# Redesigning a minibinder for a DUF6508 protein, step by step

The target is a DUF6508 domain-containing protein from Stenotrophomonas.

Target sequence: MTLEPHLTREQLDCFIEYATSVLRSREAGQDVSPALEEFLAAVYAKGFVVPYDWISAYALHARDLEDAALLQSMDLDAFRRAAITHLRMDRFSEGHLKHLLQTGYFAAMAERARQLRTTLRGTP

Starting binder: MSIEELDIEKLEKIIKKYEEFYEKYKNNQKSKKMKRLLLIFELRLNALKRYLKKKKRGEGYKNKSKDDKKDVFEMVEQAEEDIEEIEEEFKKQ

Modelled complex:
Amino acid sequence: MTLEPHLTREQLDCFIEYATSVLRSREAGQDVSPALEEFLAAVYAKGFVVPYDWISAYALHARDLEDAALLQSMDLDAFRRAAITHLRMDRFSEGHLKHLLQTGYFAAMAERARQLRTTLRGTP
Amino acid sequence: MSIEELDIEKLEKIIKKYEEFYEKYKNNQKSKKMKRLLLIFELRLNALKRYLKKKKRGEGYKNKSKDDKKDVFEMVEQAEEDIEEIEEEFKKQ
């Protein structure tokens, strides 16, 4: 069951670009809050986030959703579902994305997104 | 899709309805499915309460987007489905 509308290359590129900017801010020792706000605004505006029962996903799979090793097994749709869950969670649980930065899960999401991006080099 | 109908007064009534429903069933933990349904419902109810609290204080206006209202509307729709499933599961017991 794949989320509709389907994720586009441009939406995934947006995710990667802005997630990378957050990571650069962290590496530079800067306050990441402005970069995180930009990341959220950009991915929402681009349409990366679509309707999805993320609360059920979190209730059933909370441990798996923060397990960076499991990201490596996620196809594009599974990755999008996991990412949407974390993006929505941050809107209702202050500091959630900062927590994911601290644990390394946010960096793992950015890396998985880059890996998955290469699978979209098919017909335009 | 418009969600302007979901104002503070309506959300208060919905939350009260869901609190009463949760109280009625919260101790029915007889099956794995019922435990799962009640957990999901409780999480949705808590998220709705958090949104109402923020809206009453005027918090979040700086970062407020239509996406927050849309997500809340979806949670209400999903909670109504949860209620049906909980009632059906209870009947099986």

Nothing here is measured in a lab: both the structures and the outcomes are computed predictions.

## Step 1

When it comes to Ala47→Ser, Asp71→Asn and Gln78→Glu, predicted binding gets much worse than in the starting design, our first reference. The variant has no reliable pose, so only the old contacts can guide us. Asn71 gives up the charge that paired with the target's Arg88, while Glu78 brings a negative charge to a position facing the target's Asp53. Either could hurt.

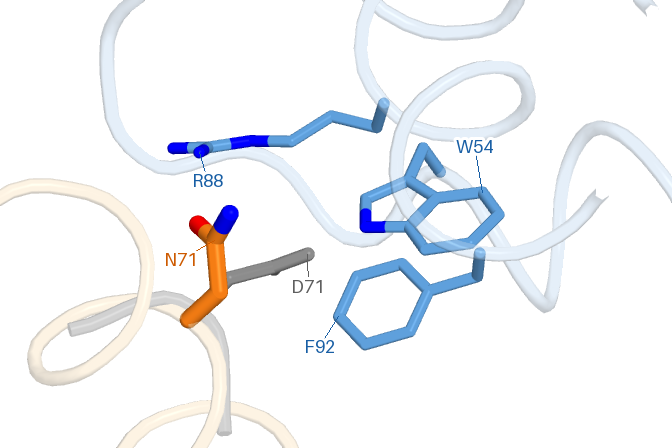
Asp71→Asn overlaid on the reference pose near the target's Trp54, Arg88 and Phe92, with the old side chain gray, the new one orange and target residues blue. In every panel, a dashed line is a polar contact in that particular model; the text counts only contacts that most of the models share.

## Step 2

All told, the Arg36→Val, Asp68→Asn and Val72→Pro variant is predicted to bind far more weakly, and cannot be placed with confidence. In the reference, these positions meet the target's Leu60, Arg91 and Phe92, respectively. Asn68 cannot keep the salt bridge to Arg91, and proline, lacking a backbone NH, probably disrupts the binder's third helix.

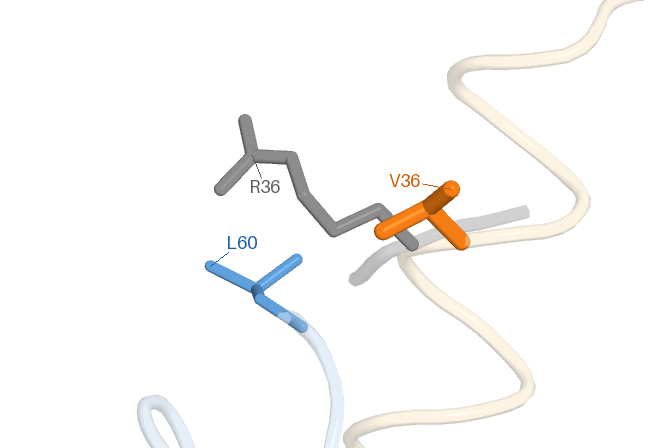
Arg36→Val overlaid on the reference pose beside the target's Leu60.

## Step 3

Against the reference, Ala47→Ile, Asp71→Asn and Gln78→Met likely lose on binding. Isoleucine adds bulk in the second helix, where Ala47 only grazes the target's Ile55 and Phe92, but Asn71 again removes the charge facing Arg88. With the pose uncertain, the mutations cannot be judged separately.

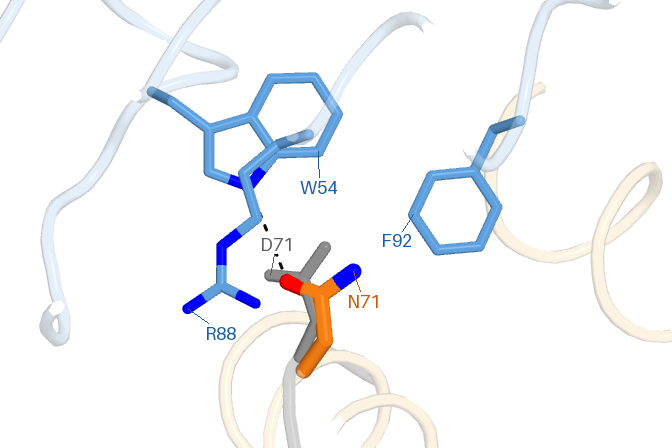
Asp71→Asn with the target's Trp54, Arg88 and Phe92.

## Step 4

According to the prediction, the Asp67→Leu, Asp68→Ala and Asp71→Met variant binds far worse than the reference. These third-helix aspartates lie against the target's Tyr44, Arg91 and Arg88, respectively. No dependable pose emerges, plausibly because making all three nonpolar leaves both arginines without their acidic partners.

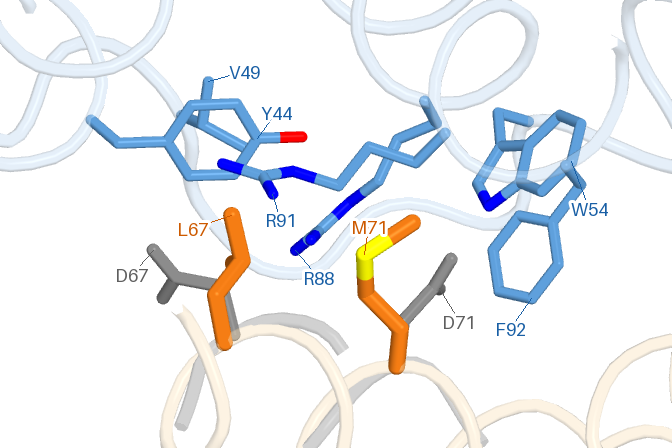
Asp71→Met and Asp67→Leu overlaid on the reference pose near the target's Tyr44, Arg88, Arg91 and Phe92.

## Step 5

The predicted effect of Ser31→Asp, Arg44→Lys and Val72→Ile on binding is negative, and the pose is unresolved. Ser31 is a loop residue with no lasting target contact. Arg44 is much busier, pairing with the target's Asp53, resting on Ile55 and hydrogen-bonding to Ser56. Lysine keeps the charge but may not reproduce that geometry, and Ile72 could crowd the target's Phe92.

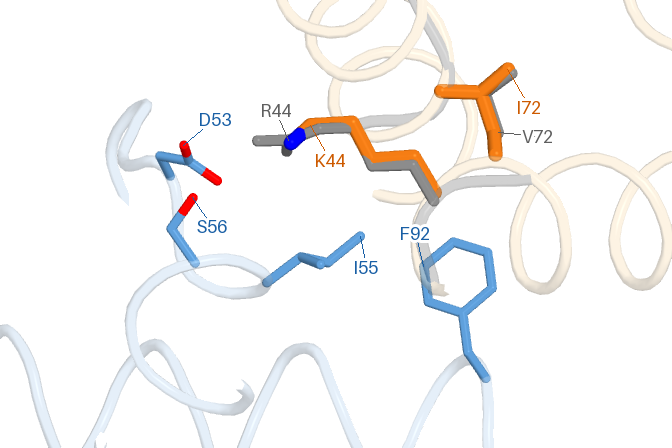
Arg44→Lys and Val72→Ile overlaid on the reference pose near the target's Asp53, Ile55, Ser56 and Phe92.

## Step 6

Per the model, Leu39→Ile, Arg44→His and Glu74→Met probably lower affinity sharply. Histidine is shorter than arginine and mostly neutral, making it a poor partner for the target's Asp53. The other mutations alter side chains lying on the target's Ala59 and Pro51, though no trustworthy pose shows what becomes of those contacts.

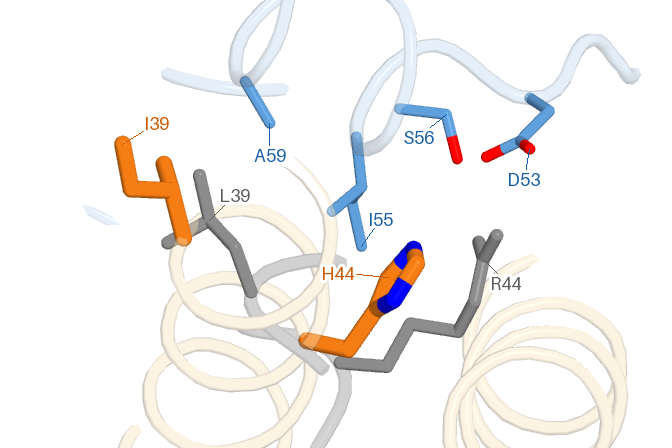
Arg44→His and Leu39→Ile with the target's Asp53, Ile55, Ser56 and Ala59.

## Step 7

When it comes to Leu43→Met, Asp67→Gly and Val72→Gln, predicted binding gets worse, again without a settled pose. Leu43 normally rests on the target's Ala59, and methionine is a more flexible substitute. Gly67 may loosen the third helix, while Gln72 puts a polar amide where valine covered the target's Phe92.

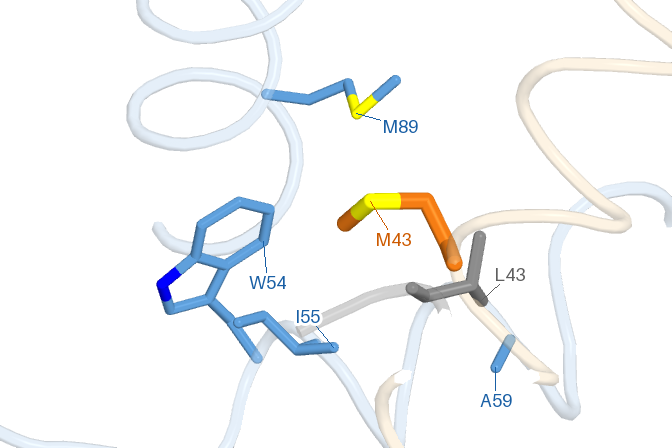
Leu43→Met with the target's Trp54, Ile55, Ala59 and Met89.

## Step 8

All told, the Leu39→Lys, Lys64→Tyr and Met75→Ile variant is predicted to bind far more strongly. Lys39 keeps leucine's contact with the target's Ala59 and adds a hydrogen bond to its backbone. Tyr64 reaches the target's Leu40, whereas Lys64 had no consistent partner, and Ile75 covers Ile55 and Phe92 as methionine did.

The binder's Tyr61 also settles on Leu40, although Arg44 loses its hydrogen bond to Ser56. The added aromatic packing is a plausible source of the gain, but the mutations arrive together. All three carry forward as the new reference.

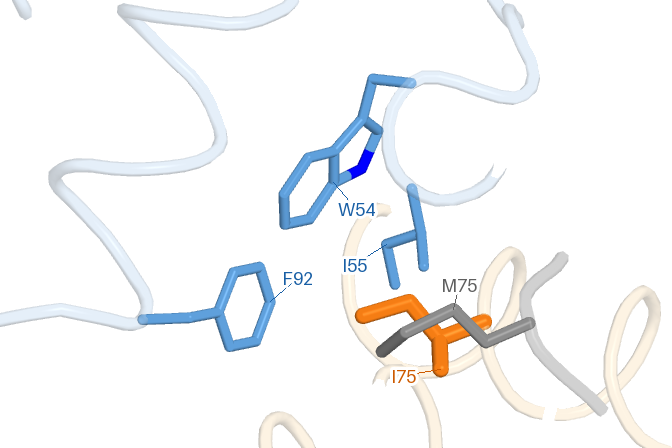
Met75→Ile with the target's Trp54, Ile55 and Phe92.

## Step 9

Against this reference, Asn63→Arg, Asp68→Gly and Glu74→Ser likely lose heavily on binding. Asn63 only brushes the target's Glu37, but Asp68 and Glu74 form salt bridges with its Arg91 and Arg88. Removing both acids may explain why no convincing pose remains.

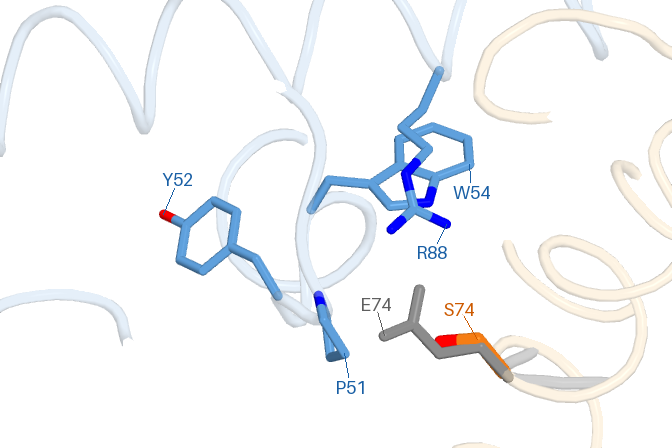
Glu74→Ser overlaid on the reference pose near the target's Pro51, Tyr52, Trp54 and Arg88.

## Step 10

According to the prediction, the Arg44→Phe, Asp71→Pro and Glu74→Pro variant binds far worse than the reference, with no reliable placement. Together these residues supplied salt bridges to the target's Asp53, Arg88 and Arg91. None of the replacements is charged, and two closely spaced prolines probably distort the third helix.

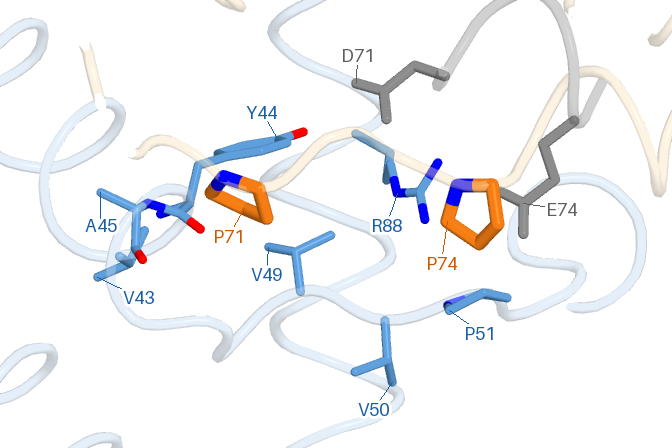
Asp71→Pro and Glu74→Pro overlaid on the reference pose near the target's Tyr44, Pro51 and Arg88.

## Step 11

The predicted effect of Arg44→Gln, Asp68→Gln and Glu74→Leu on binding is strongly negative, and the pose is uncertain. Glutamine can form hydrogen bonds, but it cannot replace the ion pairs with the target's Asp53 and Arg91. Leu74 likewise offers no charge to Arg88, so the combined loss of pairing is a reasonable suspect.

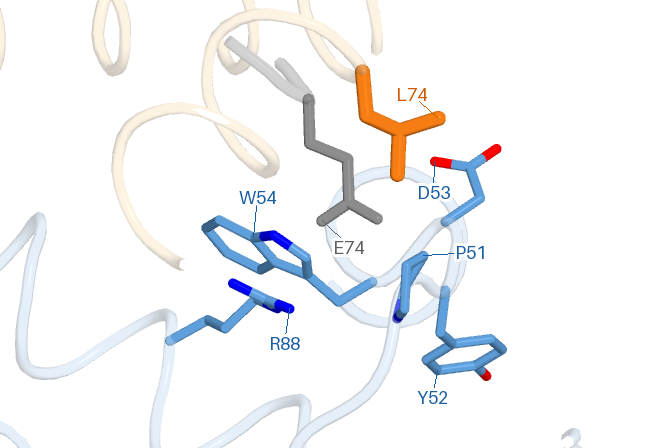
Glu74→Leu with the target's Pro51, Tyr52, Asp53 and Arg88.

## Step 12

Per the model, Ser65→Met, Asp68→Lys and Glu74→Val probably cut affinity substantially. This time there is a pose to inspect. Met65 and Val74 make no lasting target contact, so the salt bridge from position 74 to the target's Arg88 is gone. Lys68 hydrogen-bonds to the backbone of Arg91 in place of pairing with its side chain, apparently a poor trade that also brings like charges together.

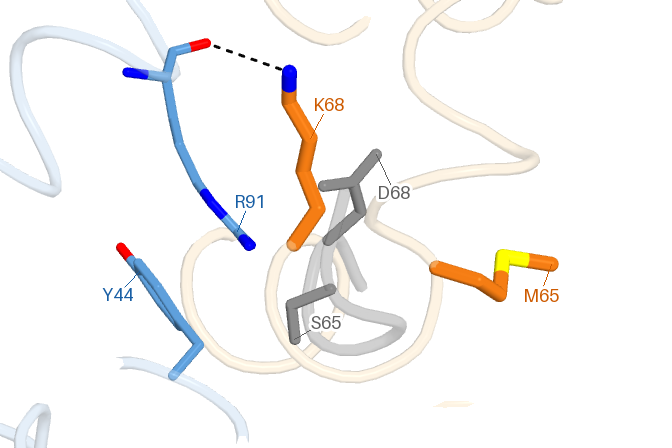
Asp68→Lys and Ser65→Met with the target's Tyr44 and Arg91.

## Step 13

When it comes to Lys39→Ile, Asn63→Met and Ile75→Ala, predicted binding gets much worse, and the variant finds no clear pose. Isoleucine cannot make lysine's hydrogen bond to the target's Ala59, and Asn63 had little contact to lose. Alanine is probably too small to cover the target's Ile55 and Phe92 from position 75.

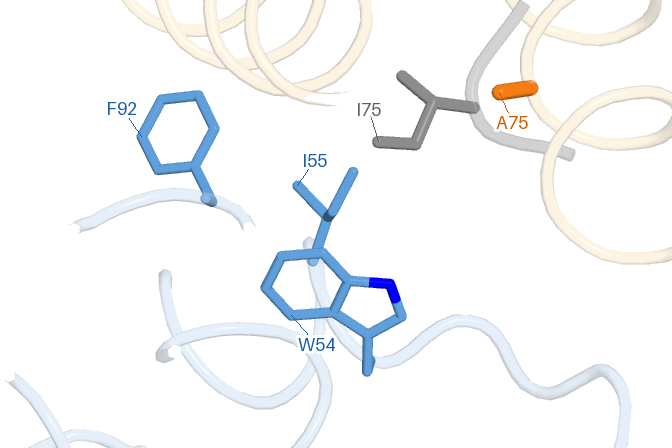
Ile75→Ala with the target's Trp54, Ile55 and Phe92.

## Step 14

All told, the Arg36→Trp, Lys39→Gly and Glu74→His variant is predicted to bind about as well as the reference. Gly39 lets go of the target's Ala59, but Trp36 now spans both Ala59 and Leu60. His74 exchanges the Arg88 salt bridge for packing along Pro51, Tyr52 and Asp53. Gains may offset losses, which suggests that neither Lys39 nor Glu74 is indispensable. The reference stays unchanged.

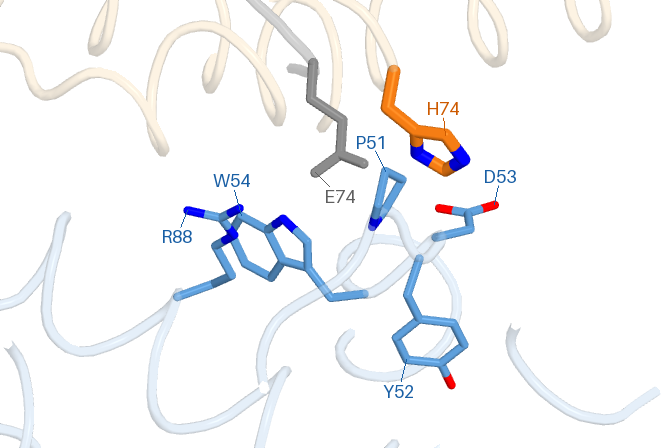
Glu74→His with the target's Pro51, Tyr52, Asp53 and Arg88.

## Step 15

Against the reference, Ile8→Leu, Ala47→Ile and Tyr61→Lys likely win on binding by a wide margin. Position 8, in the first helix, stays away from the target, and Lys61 gives up tyrosine's packing on the target's Glu37 and Leu40. The striking change is at 47: alanine reached only Phe92, whereas isoleucine meets Trp54, Ile55, Met89 and Phe92.

Filling this hydrophobic patch is the most plausible explanation. Ile47 also appears in the losing variant of step 3, so its company seems to matter. All three mutations join the reference.

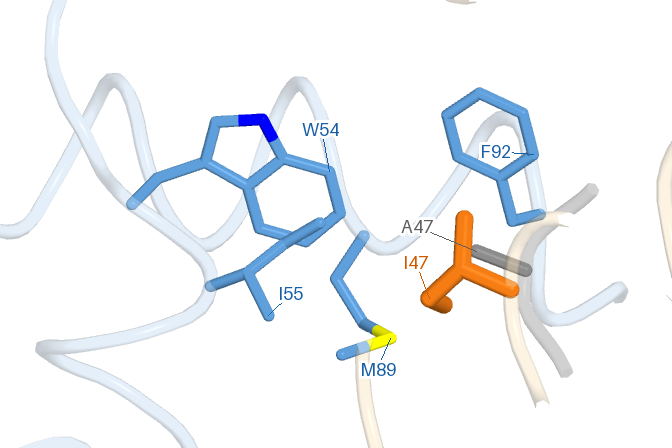
Ala47→Ile with the target's Trp54, Ile55, Met89 and Phe92.

## Step 16

According to the prediction, the Lys39→Met, Ile47→Ser and Ser65→Met variant binds worse than the reference. Met39 only skims the target's Ala59 and Leu60, and Met65 has no regular contact. Small, polar Ser47 keeps Phe92 but loses Trp54, Ile55 and Met89, supporting the idea that this patch prefers nonpolar bulk.

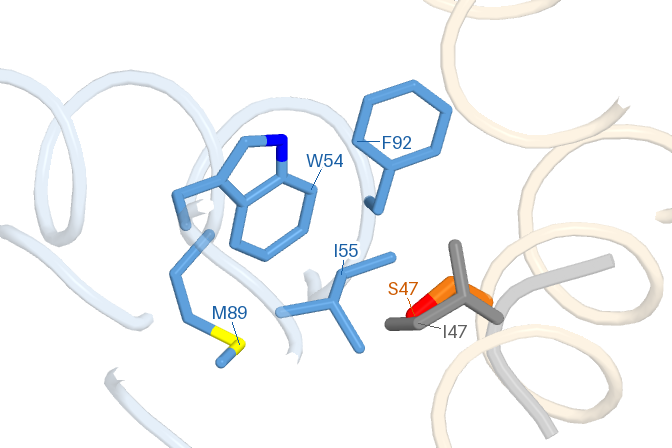
Ile47→Ser with the target's Trp54, Ile55, Met89 and Phe92.

## Step 17

The predicted effect of Arg36→Glu, Asn63→Gln and Asp71→Val on binding is positive. Glu36 still lies on the target's Leu60 despite the reversed charge, and Gln63 just brushes Ala41. Val71 trades salt bridges with Arg88 and Arg91 for packing against Arg88 and Phe92.

Meanwhile, the binder's Asp67 takes over the pairing with Arg88, and Asp68 still holds Arg91. Those backups may be why a nonpolar residue suits position 71 here, unlike in step 4, where all three acids go at once. This variant becomes the reference.

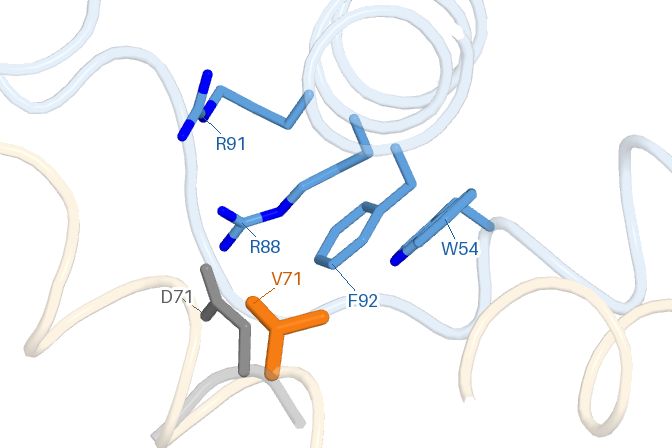
Asp71→Val with the target's Trp54, Arg88, Arg91 and Phe92.

## Step 18

Per the model, Arg50→Glu, Tyr51→Phe and Asp67→Gly probably lower affinity. Arg50 lightly touched the target's Met89, Phe92 and Ser93, while Glu50 grazes only Phe92. Phe51 loses tyrosine's contact with that ring, and Gly67 removes the salt bridge to Arg88. Any of these losses could contribute, and the mutations are dropped.

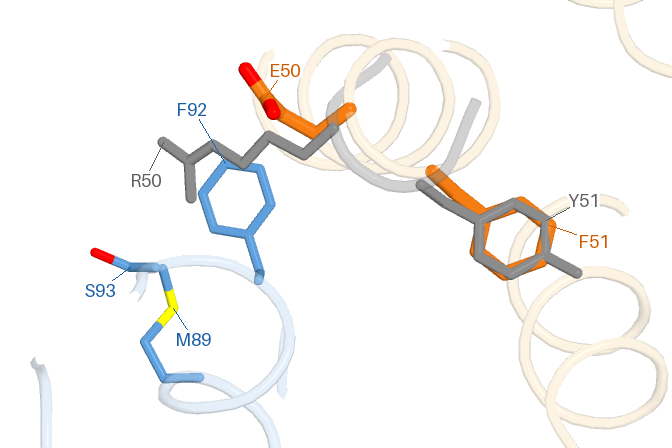
Arg50→Glu and Tyr51→Phe with the target's Met89, Phe92 and Ser93.

## What this target wants

The best design comes from step 17 and combines the mutations of steps 8, 15 and 17. It has a confidently modelled interface and is predicted to bind far better than the starting binder.

Final binder: MSIEELDLEKLEKIIKKYEEFYEKYKNNQKSKKMKELLKIFELRLNILKRYLKKKKRGEGKKQYSKDDKKVVFEIVEQAEEDIEEIEEEFKKQ

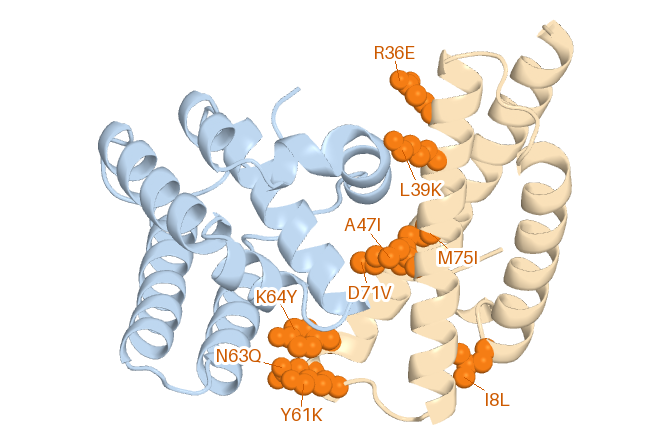
The final complex, with the target pale blue, the binder pale orange and side chains that differ from the start as orange spheres.

The predictions favor a hydrophobic center over the target's Trp54, Ile55 and Phe92, covered by the binder's branched Ile47, Val71, Val72 and Ile75, along with Tyr51. The binder's Ile40 and Leu43 extend this packing toward the target's Ala59, while aromatic Tyr64 lies against Tyr44 and Arg91.

Around that center, they favor complementary charges: binder Arg44 for target Asp53, Asp68 for Arg91, Asp67 for Arg88, and Lys61, in the final model, for Glu37. Every variant replacing Arg44, Asp68 or Val72 fares worse, though always alongside other mutations. Binder positions 36 and 39 appear more tolerant.

The predictions argue against prolines in the third helix, small residues at 47 or 75, and removing several acids that face the target's arginines at once. They favor adding nonpolar contact near Phe92 while leaving each of those arginines an acidic partner.